Researcher: A phenylalanine amid helical leucines and isoleucines marks the site on our target, a phage tail assembly chaperone, possibly just one domain of it.

The target sequence is: MDRSTMQEVEYDGRIFIIYKMNPLQGIATLKTLITKALPINLLSFLDADDKISKMFGGIKNIGKSEMSDDEFVELELKLLSNVSEVLKSGEVKIIDSAGNYQVQDLDNNMLINAFLLLKVVEVNYKDFFIELLQKLDGMEEKLTSKISEMTNSAQQSM

The starting 90-residue minibinder is: SAREILEILIETADMLAGIDDPDIKELRRSLREAKKDYDNGDEERLIKNLTKVRRTLIRLLENSEKFSPVTQIIFIVIAFFLVALLIQIQ

The predicted pose of the binder on its target:
Amino acid sequence: MDRSTMQEVEYDGRIFIIYKMNPLQGIATLKTLITKALPINLLSFLDADDKISKMFGGIKNIGKSEMSDDEFVELELKLLSNVSEVLKSGEVKIIDSAGNYQVQDLDNNMLINAFLLLKVVEVNYKDFFIELLQKLDGMEEKLTSKISEMTNSAQQSM
Amino acid sequence: SAREILEILIETADMLAGIDDPDIKELRRSLREAKKDYDNGDEERLIKNLTKVRRTLIRLLENSEKFSPVTQIIFIVIAFFLVALLIQIQ
Repeated sequence: MDRSTMQEVEYDGRIFIIYKMNPLQGIATLKTLITKALPINLLSFLDADDKISKMFGGIKNIGKSEMSDDEFVELELKLLSNVSEVLKSGEVKIIDSAGNYQVQDLDNNMLINAFLLLKVVEVNYKDFFIELLQKLDGMEEKLTSKISEMTNSAQQSM
Repeated sequence: SAREILEILIETADMLAGIDDPDIKELRRSLREAKKDYDNGDEERLIKNLTKVRRTLIRLLENSEKFSPVTQIIFIVIAFFLVALLIQIQ
């Protein structure tokens, strides 16, 4: 098992394997998650603050105008396409490319599906952002230098 | 712009305000200090506080299993905007 490409998880006595998406699919999916699938309480928070609403106007409009129930199901199926279950017969993908469940007692249990969706997001993006944030060590100095250049900085240099 | 991203980071992290966790409190504090340092042109403090933000977020991501699903998504959103800030994309 290559730990860099997959993670084994257990829920309610069932063993699942969650695979990482290829980088291009992972980045596209992340964009969709952030811009279209934001939690409703985050959107409500943006509406309550006029300053934030102006900043997020493009994101907010995209999320509300473009995310239908069918689009959300499509995102969920894309995420779940990275999951297999370990059965006595061997490893089986839980959902095929058409969205049909391939294992028993999964299509009738919302809690297991929610758990798996969360784990796909965690497996794909937690390590990615940890690694990326670690590689950005020292970029704080470069950012500060750019901020000083961009400001009319005569007062700052004094 | 970097100011706008810092404001986004603060408001996103403020969604975590009800959670009693030392690293969440440090994340929120360090972000607010970084914004203050940015506005005051205090480069030394800005570097220090942005470094704290990055390191604290790494710890939160590493230990994210103890938090609710919504909280874990918020960490990932914060990470996205912090990366954008550090590489200066809009």

Modeller: Everything said here about structures and outcomes comes from computation, not measurement.

Researcher: What does L46M+L57F do to the binder?

Modeller: It is predicted to impair binding severely. These helix 3 leucines rest against target T144 and L133, respectively, and the mutant cannot be placed reliably. The larger ring may crowd L133, but either mutation could be responsible.

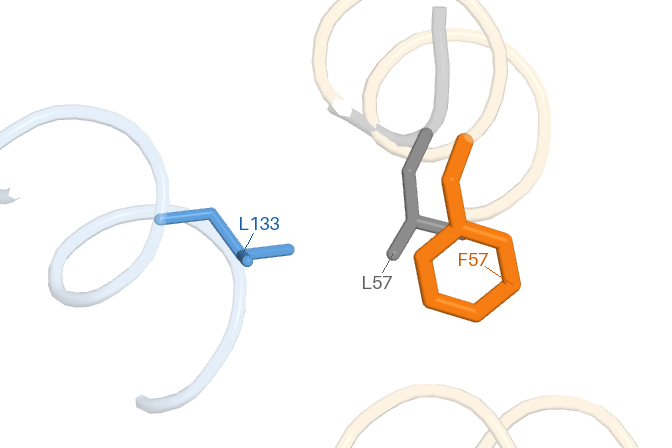
Binder L57F is shown beside target L133, with the old side chain gray, the new one orange and the target blue. Only one of the repeated predictions is pictured each time, with dashes for its possible hydrogen bonds; the text counts only contacts that most of the models share.

Researcher: What about R54H+L86T?

Modeller: It is far inferior by the score, with no dependable pose. Binder R54 forms salt bridges with target D137 and E140, while L86, on helix 4, lies against target L136 and E140. A short, mostly neutral histidine probably cannot replace those bridges, and threonine offers less nonpolar surface.

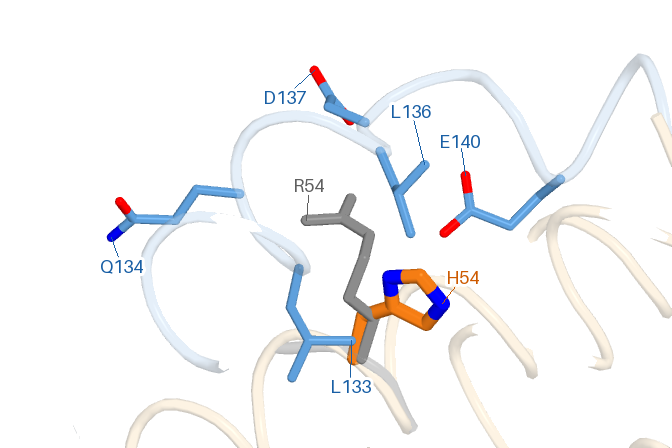
R54H is overlaid on the earlier pose, near target L133, D137 and E140.

Researcher: And E4D+Q72M+A79V+L85Q?

Modeller: This mutant underperforms badly in silico. On helix 4, binder Q72, A79 and L85 meet target L118, F129 and L143, respectively; E4 has no steady partner. Valine might be too bulky beside F129, but without a trustworthy pose the cause stays open.

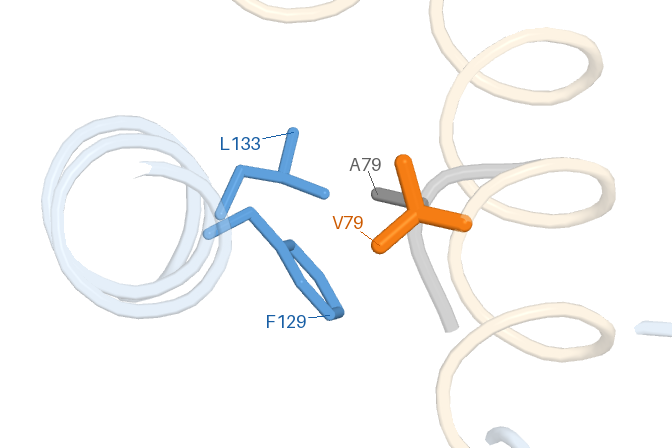
A79V is shown with target F129 and L133.

Researcher: How does E7Y+L46F+F80V+V83S fare?

Modeller: It is computed to be unfavorable. Binder V83 nestles among target F129, L132, L133 and L136, whereas serine only grazes the first three, suggesting that a small polar group suits this patch poorly. The binder shifts and its residue 46 leaves target T144. Binder V80 retains target I34 and F129, and residue 7 stays uninvolved.

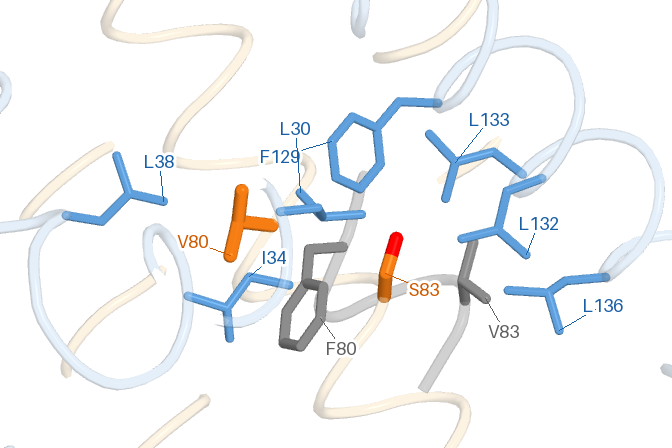
F80V+V83S is shown with target I34, F129, L132, L133 and L136.

Researcher: What comes of I8F+I47V+L61A+E62D?

Modeller: Binding is predicted to diminish sharply, and no reliable pose emerges. In the baseline, binder I47 meets target E140, E141 and T144, binder L61 and E62 meet target I130, and I8 has no steady contact. Shortening three helix 3 side chains may remove too much packing.

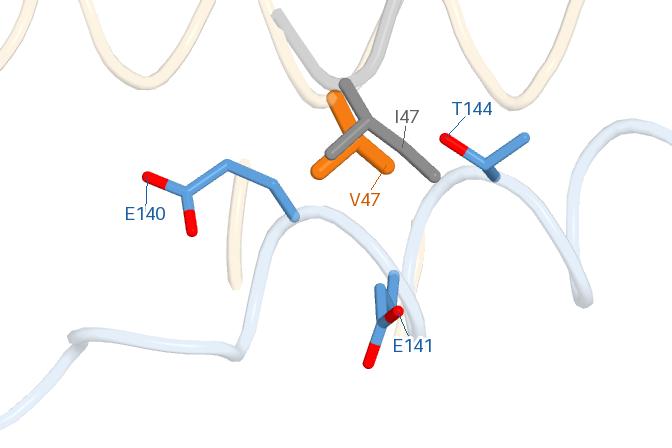
I47V is overlaid on the earlier pose, near target E140, E141 and T144.

Researcher: And I47Y+L85V?

Modeller: That pair is inferior by the score. Binder residue 47 switches to target L143 and I147, while residue 85 loses L143. In the shifted pose, binder T51 and R55 gain polar contacts with target E140 and D137, but binder E62 leaves target I130. The gains apparently do not repay the rearrangement.

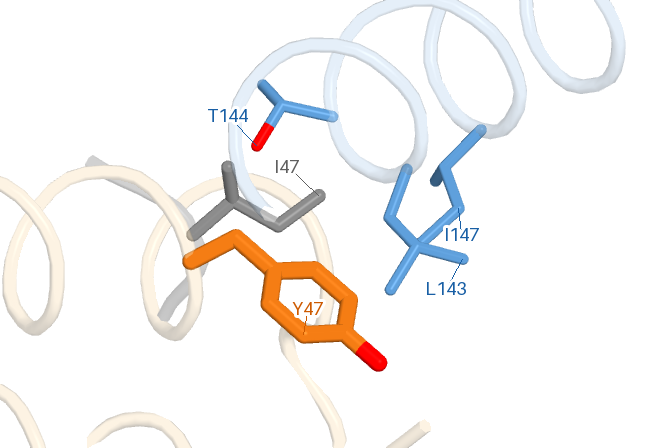
I47Y is shown near target L143, T144 and I147, with the old binder overlaid on the new pose.

Researcher: What about I8F+I58A+L61M+E65R?

Modeller: It is computed to be highly unfavorable, with no credible placement. E65R removes a like-charge pairing with target E122, which sounds helpful. However, I58A trims a side chain lying against target L133 and Q134, and L61M alters the partner of target I130. Lost packing may outweigh any electrostatic benefit.

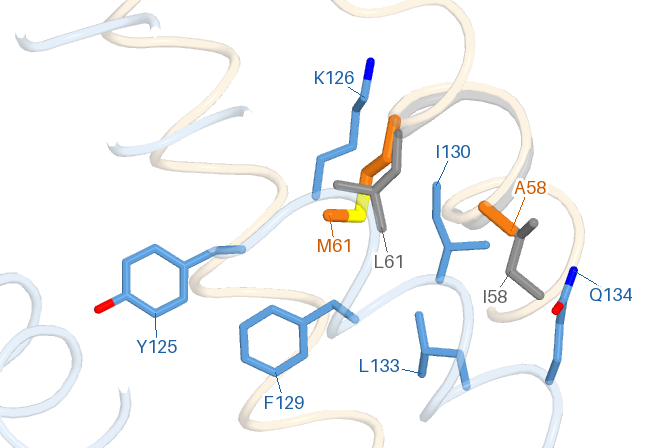
I58A+L61M is overlaid on the earlier pose, near target I130, L133 and Q134.

Researcher: How does E43M+T51G+Q72R+F80A fare?

Modeller: It outperforms the start in silico and becomes the baseline. Binder residue 72 trades packing against target L118 for a salt bridge with E122, despite target K119 nearby. Binder A80 keeps target I34 and F129, perhaps letting helix 4 settle differently, as the pose shifts and binder I76 gains target K126. Binder residue 43 gives up target T144 and a hydrogen bond to S148, merely brushing I147; residue 51 still grazes target E140. No single mutation can be credited.

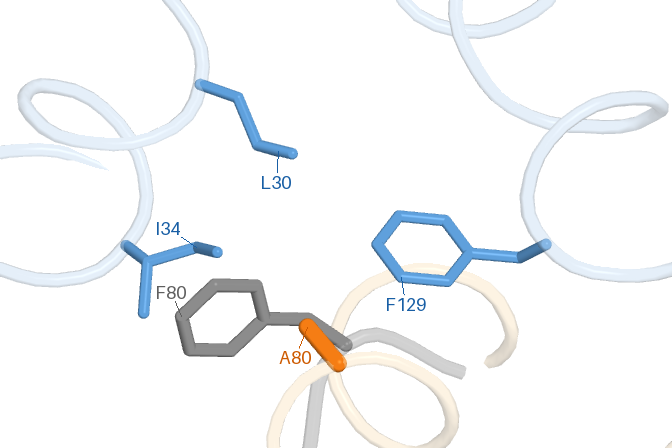
F80A is shown with target L30, I34 and F129.

Researcher: What does L61V+R72K do?

Modeller: It is predicted to impair binding greatly. Binder K72 keeps the charge but only skims target E122, possibly because it lacks arginine's reach and hydrogen-bonding geometry. Binder V61 retains target I130 and adds K126, yet binder S64 and R54 lose hydrogen bonds to target K126 and the L133 backbone.

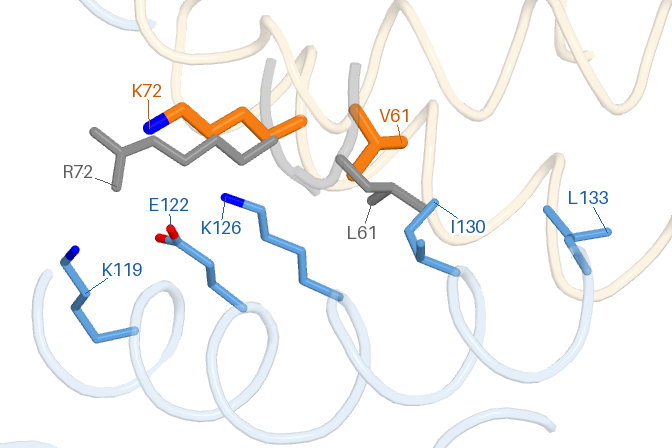
L61V+R72K is shown with target K119, E122, K126 and I130.

Researcher: And I73V+Q90M?

Modeller: This mutant is superior by the score, so both mutations carry forward. Binder residue 73, on helix 4, still meets target L118 and V121, and terminal residue 90 still meets target M139 and L143, nonpolar partners that plausibly prefer methionine. As the pose shifts, binder I76 gains target V121 and binder V70 leaves target L43.

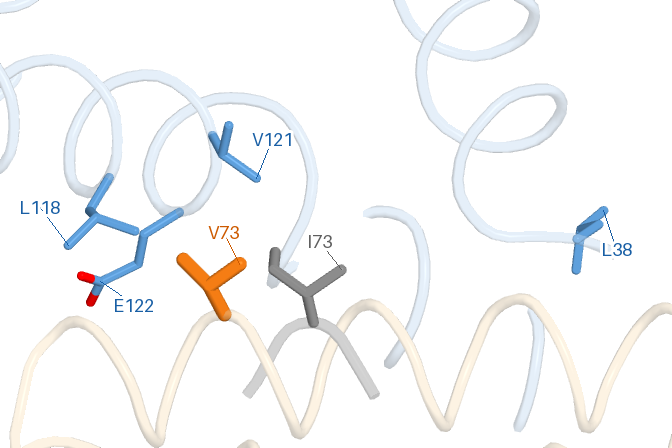
I73V is shown with target L38, L118, V121 and E122.

Researcher: What comes of I58M+L61F+P69Q+M90V?

Modeller: It falls far below the baseline by the score. All four positions keep their partners. Binder M58 even adds target I130, F61 adds target K126, and Q69 hydrogen-bonds to the target F115 backbone. Elsewhere, binder E62 loses a hydrogen bond to target Q134 and binder V73 leaves target V121, but the contacts hardly explain so large a drop.

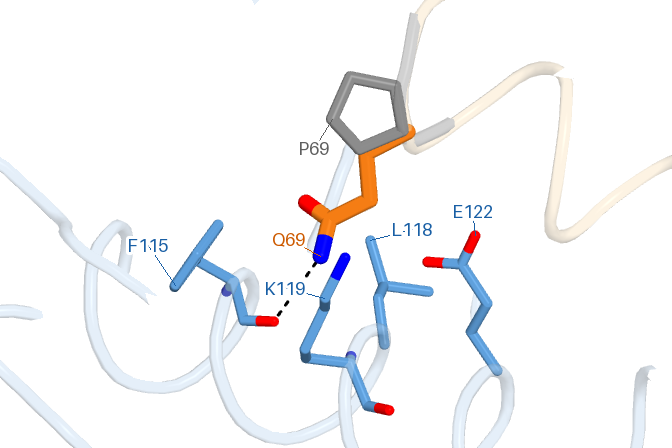
P69Q is shown near target F115 and L118, with the old binder overlaid on the new pose.

Researcher: What about M43I+I58S+P69Y+A80W?

Modeller: It underperforms by a wide margin in silico. Binder W80 adds target L30, I43 rests on target I147, and Y69 exchanges target L118 for K119. But binder S58 scarcely reaches target L133, and binder L82 and L86 lose target L133 and L136 as the pose shifts. Tryptophan may wedge helix 4 away from that patch.

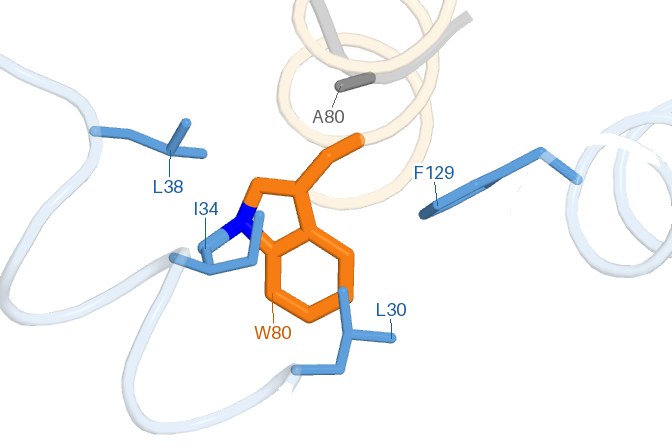
A80W is shown with target L30, I34, L38 and F129.

Researcher: How does E44R+I89L fare?

Modeller: It is computed to be about neutral, so the baseline stays. Binder residue 44, on helix 3, only brushes target T144 and I147 with either charge, and L89 gains a glancing contact with target L143. Both seem peripheral. The shifted pose adds a hydrogen bond from the binder M90 backbone to target K146, without evident benefit.

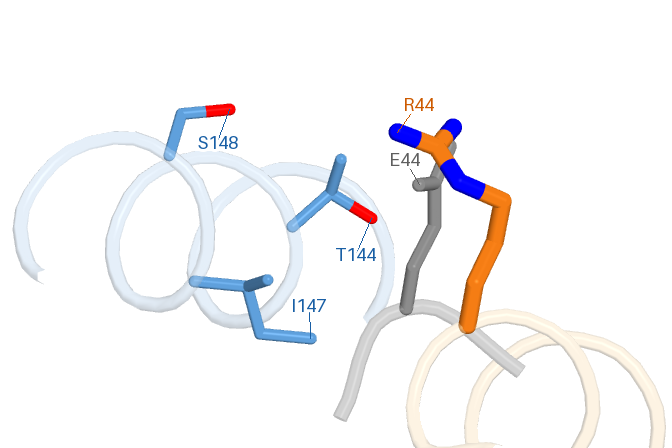
E44R is shown with target T144, I147 and S148.

Researcher: And E4T+V70A?

Modeller: The pair is predicted to boost binding and joins the baseline. Early in helix 4, binder V70 only grazed target L118; alanine lies against target F56 and makes a backbone-to-backbone hydrogen bond with target M55. Binder S68 also bonds to that backbone, while binder M15 and I19 gain target I62 and G58. The smaller side chain probably lets this target segment approach. Binder residue 4, on helix 1, still has no steady contact, though its contribution cannot be excluded.

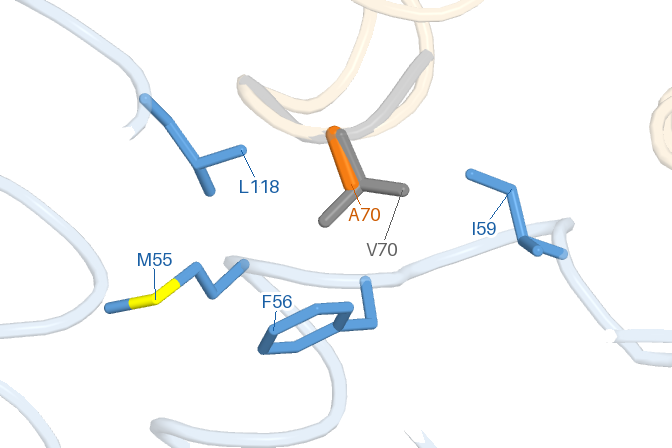
V70A is shown near target M55, F56, I59 and L118, with the old binder overlaid on the new pose.

Researcher: What does P69N+R72Y+V77T+A80E do?

Modeller: It is predicted to diminish binding drastically, leaving no dependable pose. Tyrosine cannot form the salt bridge to target E122. The other mutations put polar or charged groups where binder P69 meets target M55 and L118, V77 meets target L38, and A80 meets target I34 and F129. Burying them there is probably costly.

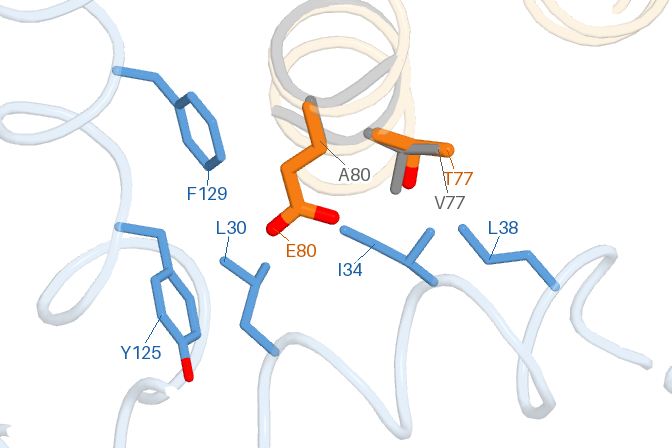
V77T+A80E is overlaid on the earlier pose, near target I34, L38 and F129.

Researcher: Which design is best overall?

Modeller: The one carrying E4T+E43M+T51G+V70A+Q72R+I73V+F80A+Q90M. It is far superior to the start by the score, and its interface is predicted with confidence.

Its sequence is: SARTILEILIETADMLAGIDDPDIKELRRSLREAKKDYDNGDMERLIKNLGKVRRTLIRLLENSEKFSPATRVIFIVIAAFLVALLIQIM

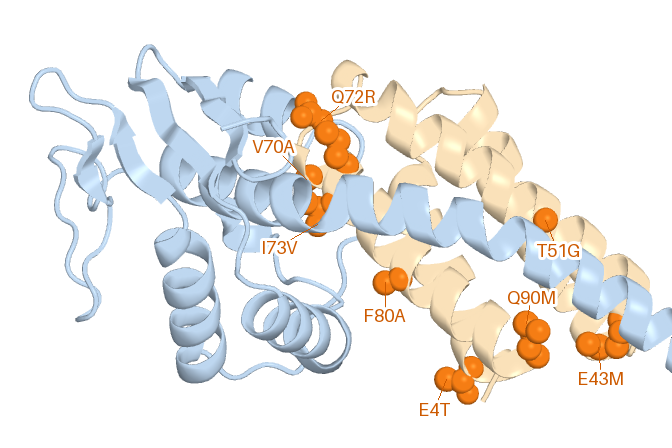
The final complex shows the target in pale blue and the binder in pale orange, with side chains that differ from the start as orange spheres.

Researcher: So what does this target want from a binder?

Modeller: The predictions favor a nonpolar helix 4 face, with binder I76, A79, A80 and V83 around target F129, and binder L82, L86 and M90 continuing along target L133, L136, M139 and L143. On helix 3, binder L57, I58 and L61 cover target L133 and I130. Arginine is favored at binder 54, facing target D137 and E140, and at 72, facing target E122. Alanine appears to suit binder 70 and 80, leaving room for neighbors to make contact.

Because mutations come in groups, the warnings are inferences. The predictions argue against replacing either arginine, even with a similar residue, disturbing binder I58, L61 or P69, putting tryptophan at 80, and placing polar side chains at 77, 80, 83 or 86, where the target presents a largely nonpolar surface.